Biochemist: The target is large ribosomal subunit protein mL53 from Oomycota: MAARDVIRFLKKAEISFSSFDSRATGACEFYRQLNATKTKKVNPKCEVVYNVAVHGKSDPLIKLTFINDKQEKYHVPGRDVRDIFNDIEYHCSQIESDLEAQGKSMD

The starting antibody Fv, numbered sequentially along each chain, is: VH: EVQLVQSGAEVKKPGASVKVSCKASGYTFTDYPIHWVRQAPGQGLEWIGGHSPLLDLTVYRRKFQGRVTMTADTSTSTVYMELSSLRSEDTAVYYCARQVYSGYFDVWGQGTLVTVSS VL: DVQVTQSPSSLSASVGDRVTITCRSSQSVQYDDVTNLLSWYLHKPGKAPQLLIYEASNRASGVPDRFSGSGSGTDFTLTISSLQPEDFATYYCMQYRNAPRTFGQGTKVEIK

The predicted pose of the binder on its target:
Amino acid sequence: MAARDVIRFLKKAEISFSSFDSRATGACEFYRQLNATKTKKVNPKCEVVYNVAVHGKSDPLIKLTFINDKQEKYHVPGRDVRDIFNDIEYHCSQIESDLEAQGKSMD
Amino acid sequence: EVQLVQSGAEVKKPGASVKVSCKASGYTFTDYPIHWVRQAPGQGLEWIGGHSPLLDLTVYRRKFQGRVTMTADTSTSTVYMELSSLRSEDTAVYYCARQVYSGYFDVWGQGTLVTVSS
Amino acid sequence: DVQVTQSPSSLSASVGDRVTITCRSSQSVQYDDVTNLLSWYLHKPGKAPQLLIYEASNRASGVPDRFSGSGSGTDFTLTISSLQPEDFATYYCMQYRNAPRTFGQGTKVEIK
């Protein structure tokens, strides 16, 4: 499950979408998967937050703070949750590569 | 005309569960989330959580998480709130409310008194 | 949690009086330059709460124009320009910018 792999790289995940926005299905599913009990057990220190958005004024948005304190924003209107995780996993692989270059590991 | 009609008053013992219904009419049920708010005697209003049929999303206030379940039946345009492991401090009038647009509540149900006593 | 404090907790007034109720949130409820996510409700015992004002200053459908809302950020005001007999009730503000949604403790408006 991609959520359990990704949460290892996160300090915080903020997911913002309107409950009236039919394009938010992917963002909503991303939040649901990260907020699941089994996923949170993998990294209990990661804060997972759903922020309400005003319909018609902003797109579904995922804002992540990684373990290296880098922040990334993913605008995800109409995006499938699998594609969302694929984009994030790319950044996770870069973090892992940076740690390896320093002779470190995730755990 | 938009209406939310709730089930009748309930008397429960500590440790039991209660399930309150809220039947919606006058609008497209799945387009608008329904929230639950309670008022204990002598107290103000307290938000419990909300359910969005459109996104199949439920958000609970943290203090109720693990004791509350919100579900919907689209065929009857009815939402349900079930609160388990009842305590005397759960005695309150429970309201359902329809969320619109930016997140405010435009229409409320008439309220359901739940009394928890030994 | 965003704390919302109303003032006064209660007041006595006569029909025809101008009534002002304030609402202060512990964090800004401003969403953008013009949108503040704060609403006002009227509540009478045994009745459903009734929406009065949404987005700080917009009157809900069917609400008389003697009710007005103002403010931004953290400080908000509900004004009843000329109190009517049906206006004796408890008034609540609610912030809905941040979860959980939180209400002020209420302001009871009583007959003098």

Structural biologist: The structures are computational predictions, and each effect is calculated at the modelled interface rather than measured.

Biochemist: The first step is Q to F at position H:99, in the heavy chain's CDR-H3. What does the glutamine touch?

Structural biologist: It hydrogen-bonds to target S19 and rests against F20. With the replacement, predicted affinity falls, and no reliable bound pose emerges. Phenylalanine cannot make that hydrogen bond and may be too bulky here. We keep the starting design.

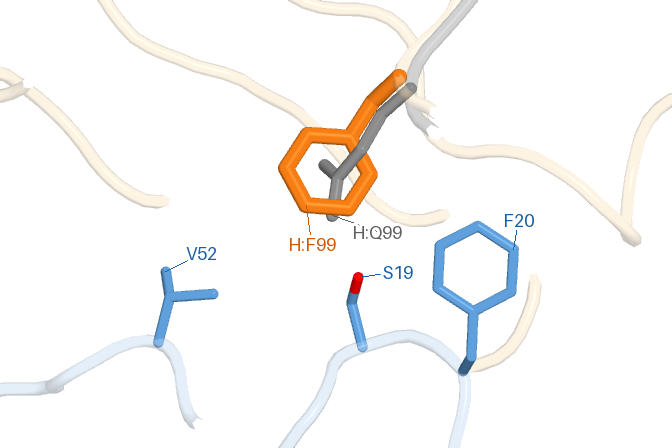
Q to F at position H:99, with the old side chain gray, the new one orange and target S19, F20 and V52 blue. In every panel, a dashed line is a polar contact in that particular model; the description keeps to bonds found in a majority of the models.

Biochemist: What about Y to S at position H:101 together with S to R at position H:102?

Structural biologist: H:Y101 only grazes target F20 and H55, while H:S102 lies against V54. Predicted affinity falls, and the binder's placement is uncertain. Losing the ring might loosen CDR-H3, or the arginine might fit poorly, but the two effects cannot be separated. Neither replacement stays.

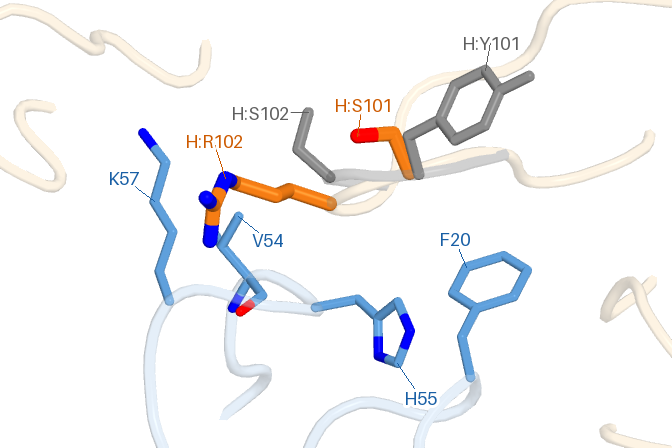
Y to S at position H:101 and S to R at position H:102, superposed on the earlier pose near target F20, V54, H55 and K57.

Biochemist: In the same loop, what does G to E at position H:103 do?

Structural biologist: The glycine has no consistent contact with the target. Predicted affinity rises, making this the best design so far. H:E103 packs against target V52, so the gain probably comes from a side chain reaching surface that glycine cannot.

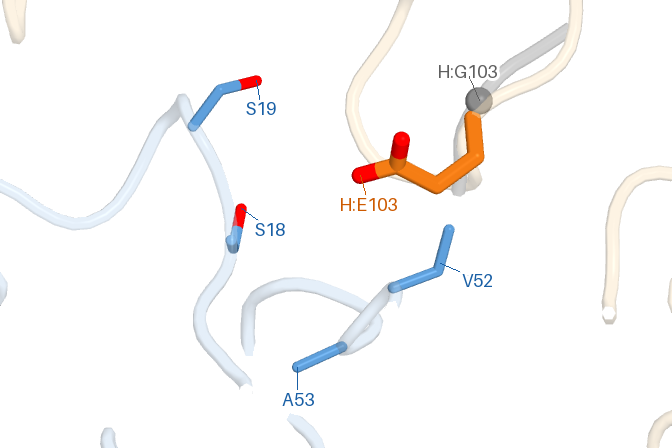
G to E at position H:103, near target S18, S19, V52 and A53.

Biochemist: How does L to D at position H:55, in CDR-H2, compare with that design?

Structural biologist: The leucine nestles among target F17, S19, A24, T25 and C28. Predicted affinity falls sharply, leaving no dependable pose. Burying a charge in this largely nonpolar patch is likely costly, so the leucine stays.

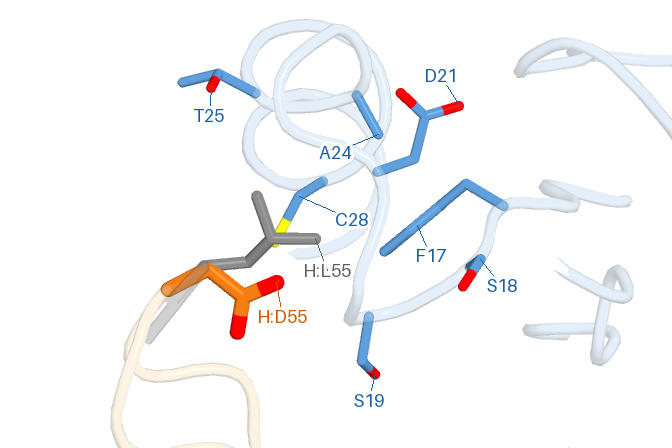
L to D at position H:55, among target F17, S19, A24, T25 and C28.

Biochemist: Next come L to Q at position H:54 and, in the light chain's CDR-L1, D to S at position L:32.

Structural biologist: H:L54 leans on target F20, and L:D32 forms a salt bridge with target K57. The pair brings a large fall in predicted affinity and is dropped. The complex cannot be modelled with confidence. Losing the hydrophobic contact, the charge pairing or both could be responsible.

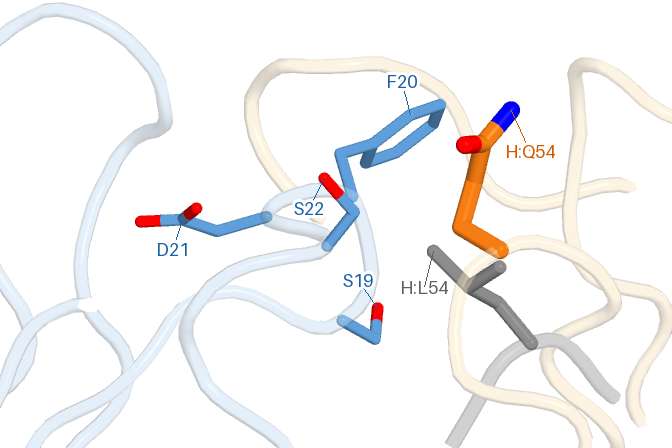
L to Q at position H:54, near target S19, F20, D21 and S22.

Biochemist: And S to F at position H:102, with R to I at position L:101 in CDR-L3?

Structural biologist: In the best design so far, neither old residue touches the target steadily. Predicted affinity rises sharply, and both replacements carry forward. H:F102 lies against target D21, G56 and K57, and L:I101 brushes V54, although H:S52 loses a hydrogen bond to the target's S19 backbone. The added packing may help, as may removing a long, charged side chain, but this step cannot assign the credit.

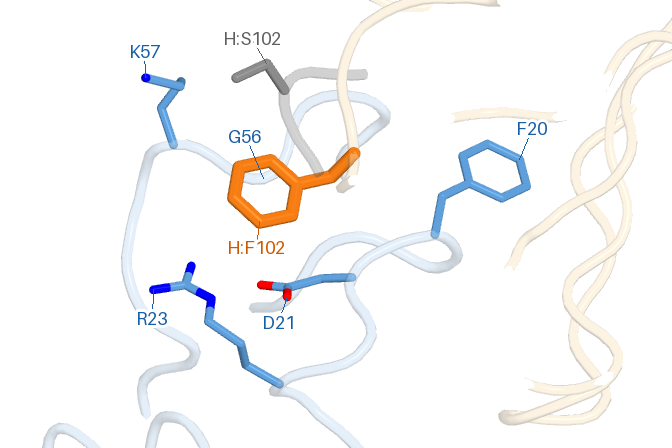
S to F at position H:102, with the two binders superposed, near target F20, D21, G56 and K57.

Biochemist: What happens with P to N at position H:33, in CDR-H1, plus L to F at position H:55?

Structural biologist: The proline contacts target F20. The leucine still occupies its patch around target F17 and C28, with a backbone hydrogen bond to R32. Predicted affinity falls steeply, and there is no trustworthy pose to inspect. Asparagine might relax the loop, or phenylalanine might crowd the patch. We keep neither.

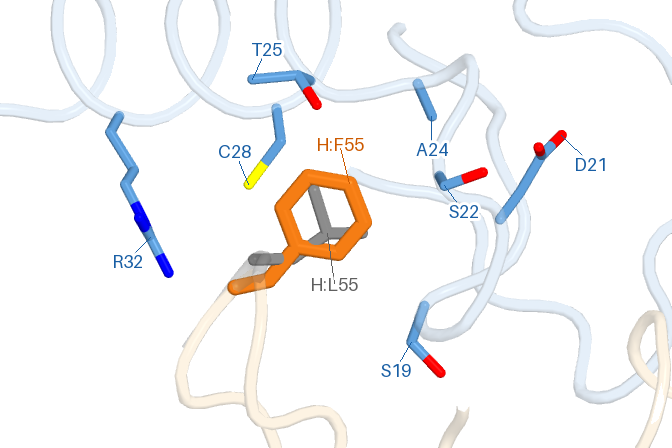
L to F at position H:55, near target S19, A24, T25, C28 and R32.

Biochemist: How about S to Y at position H:52, in CDR-H2, with E to N at position L:55, in CDR-L2?

Structural biologist: H:S52 lightly touches target S19 and F20, while L:E55 makes a salt bridge with K57. There is a large fall in predicted affinity, so both old residues stay. The binding geometry is unresolved, but tyrosine may lack room, and neutral asparagine cannot preserve the salt bridge.

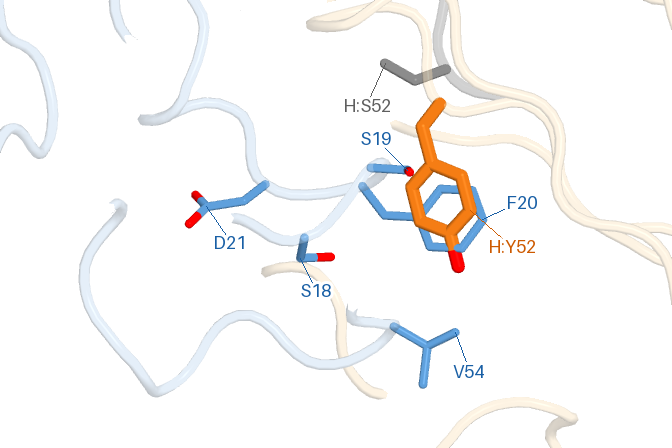
S to Y at position H:52, superposed on the earlier pose near target S18, S19, F20 and D21.

Biochemist: What does L to F at position H:55 do by itself?

Structural biologist: The leucine has the same neighbours, target F17, S19, A24, T25 and C28. Predicted affinity falls sharply, again without a reliable pose, so this replacement is damaging even with H:P33 intact. Since aspartate also fares badly, the patch seems to need leucine's size and shape as well as its hydrophobicity.

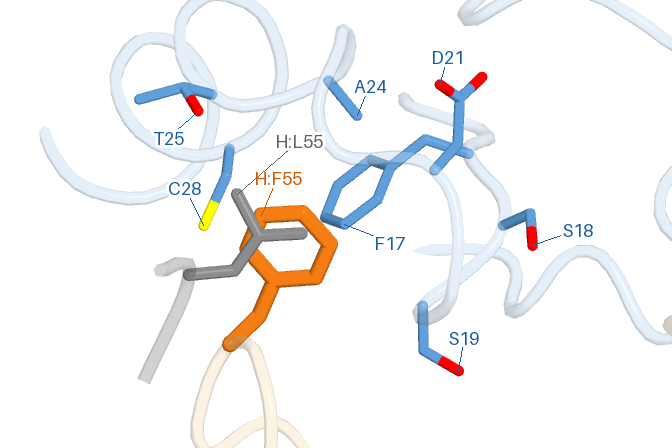
L to F at position H:55, among target F17, S19, A24, T25 and C28.

Biochemist: Then we have L to H at position H:54, with A to G at position L:99 in CDR-L3.

Structural biologist: H:L54 now sits against target S22 and T25, and L:A99 against V54. Predicted affinity falls a long way, and the pair is set aside. The histidine packs against target S22 and hydrogen-bonds to its backbone and to T25, but the glycine hardly reaches V54. Elsewhere H:S52 gains contact with target F20, while H:L55, H:L57 and L:Y31 lose contact with target C28, Y50 and H55, respectively. The new hydrogen bonds apparently do not repay the lost packing.

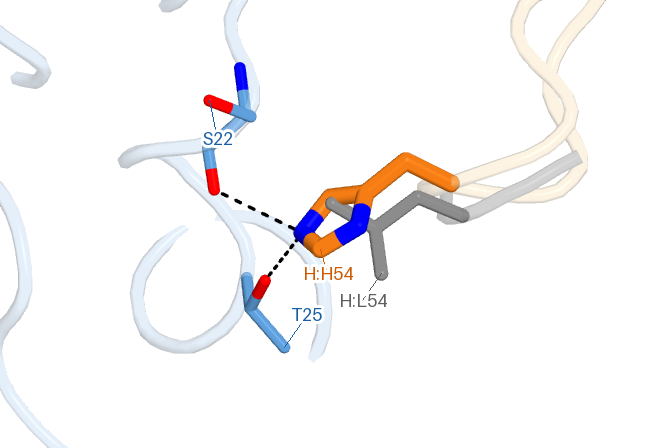
L to H at position H:54, beside target S22 and T25.

Biochemist: What about F to S at position H:102, with Y to F at position L:31 in CDR-L1?

Structural biologist: H:F102 contacts target D21, G56 and K57, and L:Y31 contacts H55 and K57. Predicted affinity rises, and this becomes the best design so far. The restored serine hydrogen-bonds to the target's F20 backbone and packs against F20 and H55, while L:F31 covers H55, K57 and S58. Either replacement could drive the gain. A ring at H:102 is evidently dispensable here, which hints that L:I101 matters in the earlier rise.

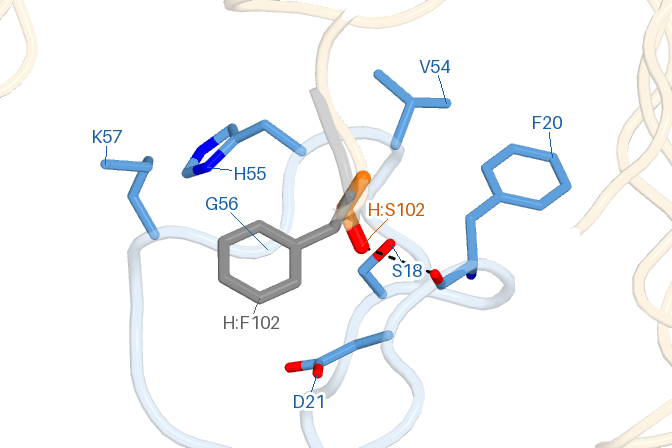
F to S at position H:102, near target F20, D21, H55, G56 and K57.

Biochemist: And F to Q at position L:31?

Structural biologist: That removes the ring lying across target H55, K57 and S58. Predicted affinity falls steeply. Glutamine hydrogen-bonds to H55 and S58, but L:R97 loses its own hydrogen bond to target H55. A broad, rigid ring probably suits this loop better than a flexible polar group. Phenylalanine stays.

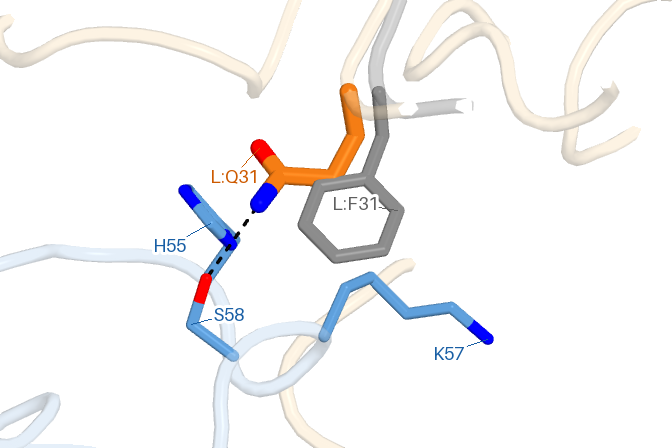
F to Q at position L:31, beside target H55, K57 and S58.

Biochemist: How does P to S at position H:33 fare?

Structural biologist: The proline rests on target F20. Predicted affinity is essentially unchanged. Serine makes the same contact, suggesting that another small side chain can do the job. The best design so far keeps its proline.

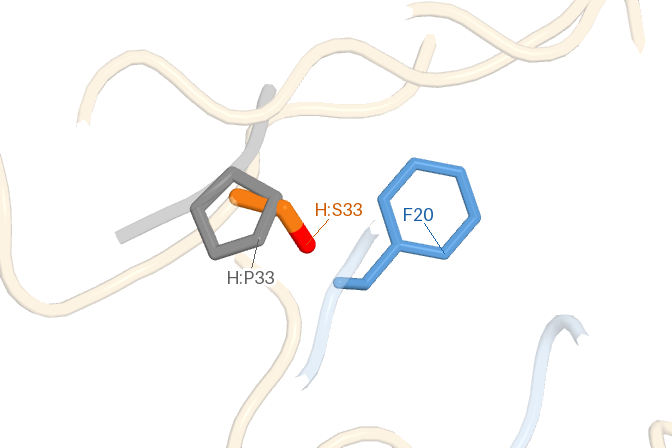
P to S at position H:33, beside target F20.

Biochemist: What does L to D at position H:55 do in this background?

Structural biologist: The leucine still fills the target patch around F17, A24 and C28, with its backbone hydrogen bond to R32. Once more predicted affinity falls sharply, and no convincing pose appears. The replacements elsewhere seemingly cannot offset a charge in this patch, so leucine remains.

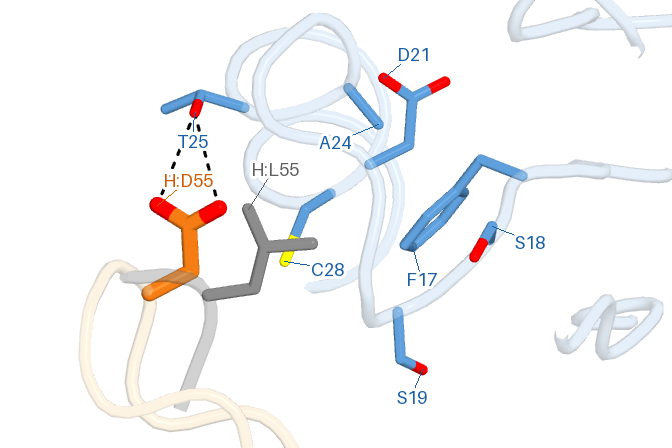
L to D at position H:55, surrounded by target F17, S19, D21, A24, T25 and C28.

Biochemist: And L to H at position H:54, paired with F to Y at position L:31?

Structural biologist: H:L54 touches target S22 and T25, and L:F31 touches H55, K57 and S58. Predicted affinity falls, so neither is adopted. Histidine again hydrogen-bonds to the target's S22 backbone and T25. Tyrosine keeps the packing against H55 and K57 and hydrogen-bonds to S58. The contacts alone do not explain the fall, though stripping water from these polar groups may cost more than their bonds return.

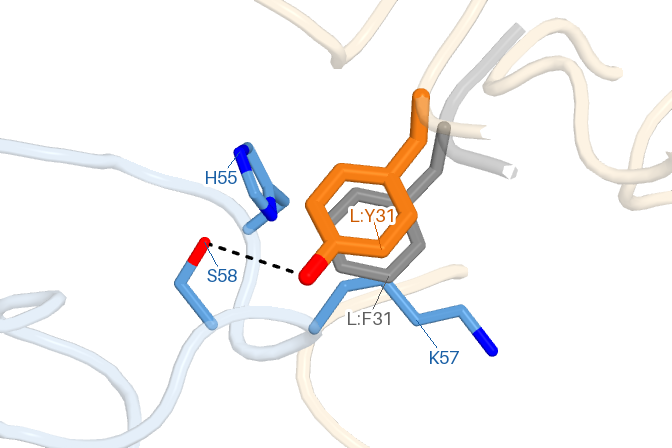
F to Y at position L:31, beside target H55, K57 and S58.

Biochemist: Which design comes out best overall?

Structural biologist: The one from step eleven: VH: EVQLVQSGAEVKKPGASVKVSCKASGYTFTDYPIHWVRQAPGQGLEWIGGHSPLLDLTVYRRKFQGRVTMTADTSTSTVYMELSSLRSEDTAVYYCARQVYSEYFDVWGQGTLVTVSS VL: DVQVTQSPSSLSASVGDRVTITCRSSQSVQFDDVTNLLSWYLHKPGKAPQLLIYEASNRASGVPDRFSGSGSGTDFTLTISSLQPEDFATYYCMQYRNAPITFGQGTKVEIK

It differs from the start by G to E at position H:103, Y to F at position L:31 and R to I at position L:101. Its predicted affinity is far higher, and its interface is modelled with confidence. In this pose H:E103 forms a salt bridge with target K57, and L:I101 packs against V54.

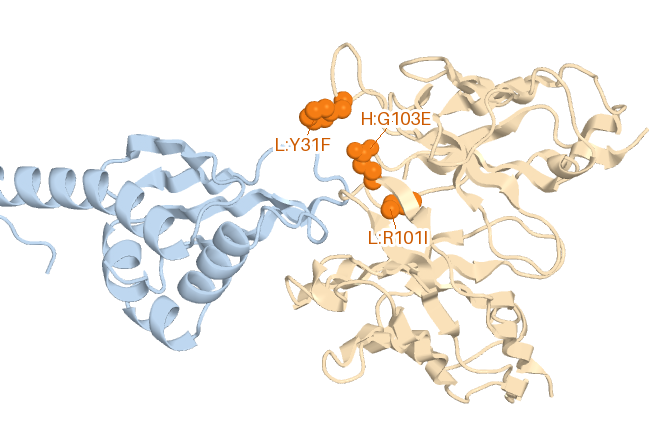
The whole final complex, with the target pale blue, the binder pale orange and side chains that differ from the start as orange spheres.

Biochemist: So what does this target want from a binder?

Structural biologist: The predictions favor hydrophobic packing from CDR-H2, most clearly leucine at H:55 against target F17, A24 and C28, flanked by H:L54 and H:L57. Target F20 is surrounded by H:H35, H:V59, H:Q99, H:S102 and a small residue at H:33, either proline or serine. Around the target's other contact loop, they favor L:F31 across H55, K57 and S58, nonpolar L:A99 and L:I101 on V54, a hydrogen bond from L:R97 to H55, and acidic H:E103 and L:E55 beside K57.

They argue against aspartate or phenylalanine at H:55, phenylalanine at H:99 and glutamine at L:31. Polar residues at H:54 also look unfavorable, though that evidence comes only from paired replacements. At H:54 and L:31, the predictions favor keeping well-fitted nonpolar side chains over adding hydrogen bonds.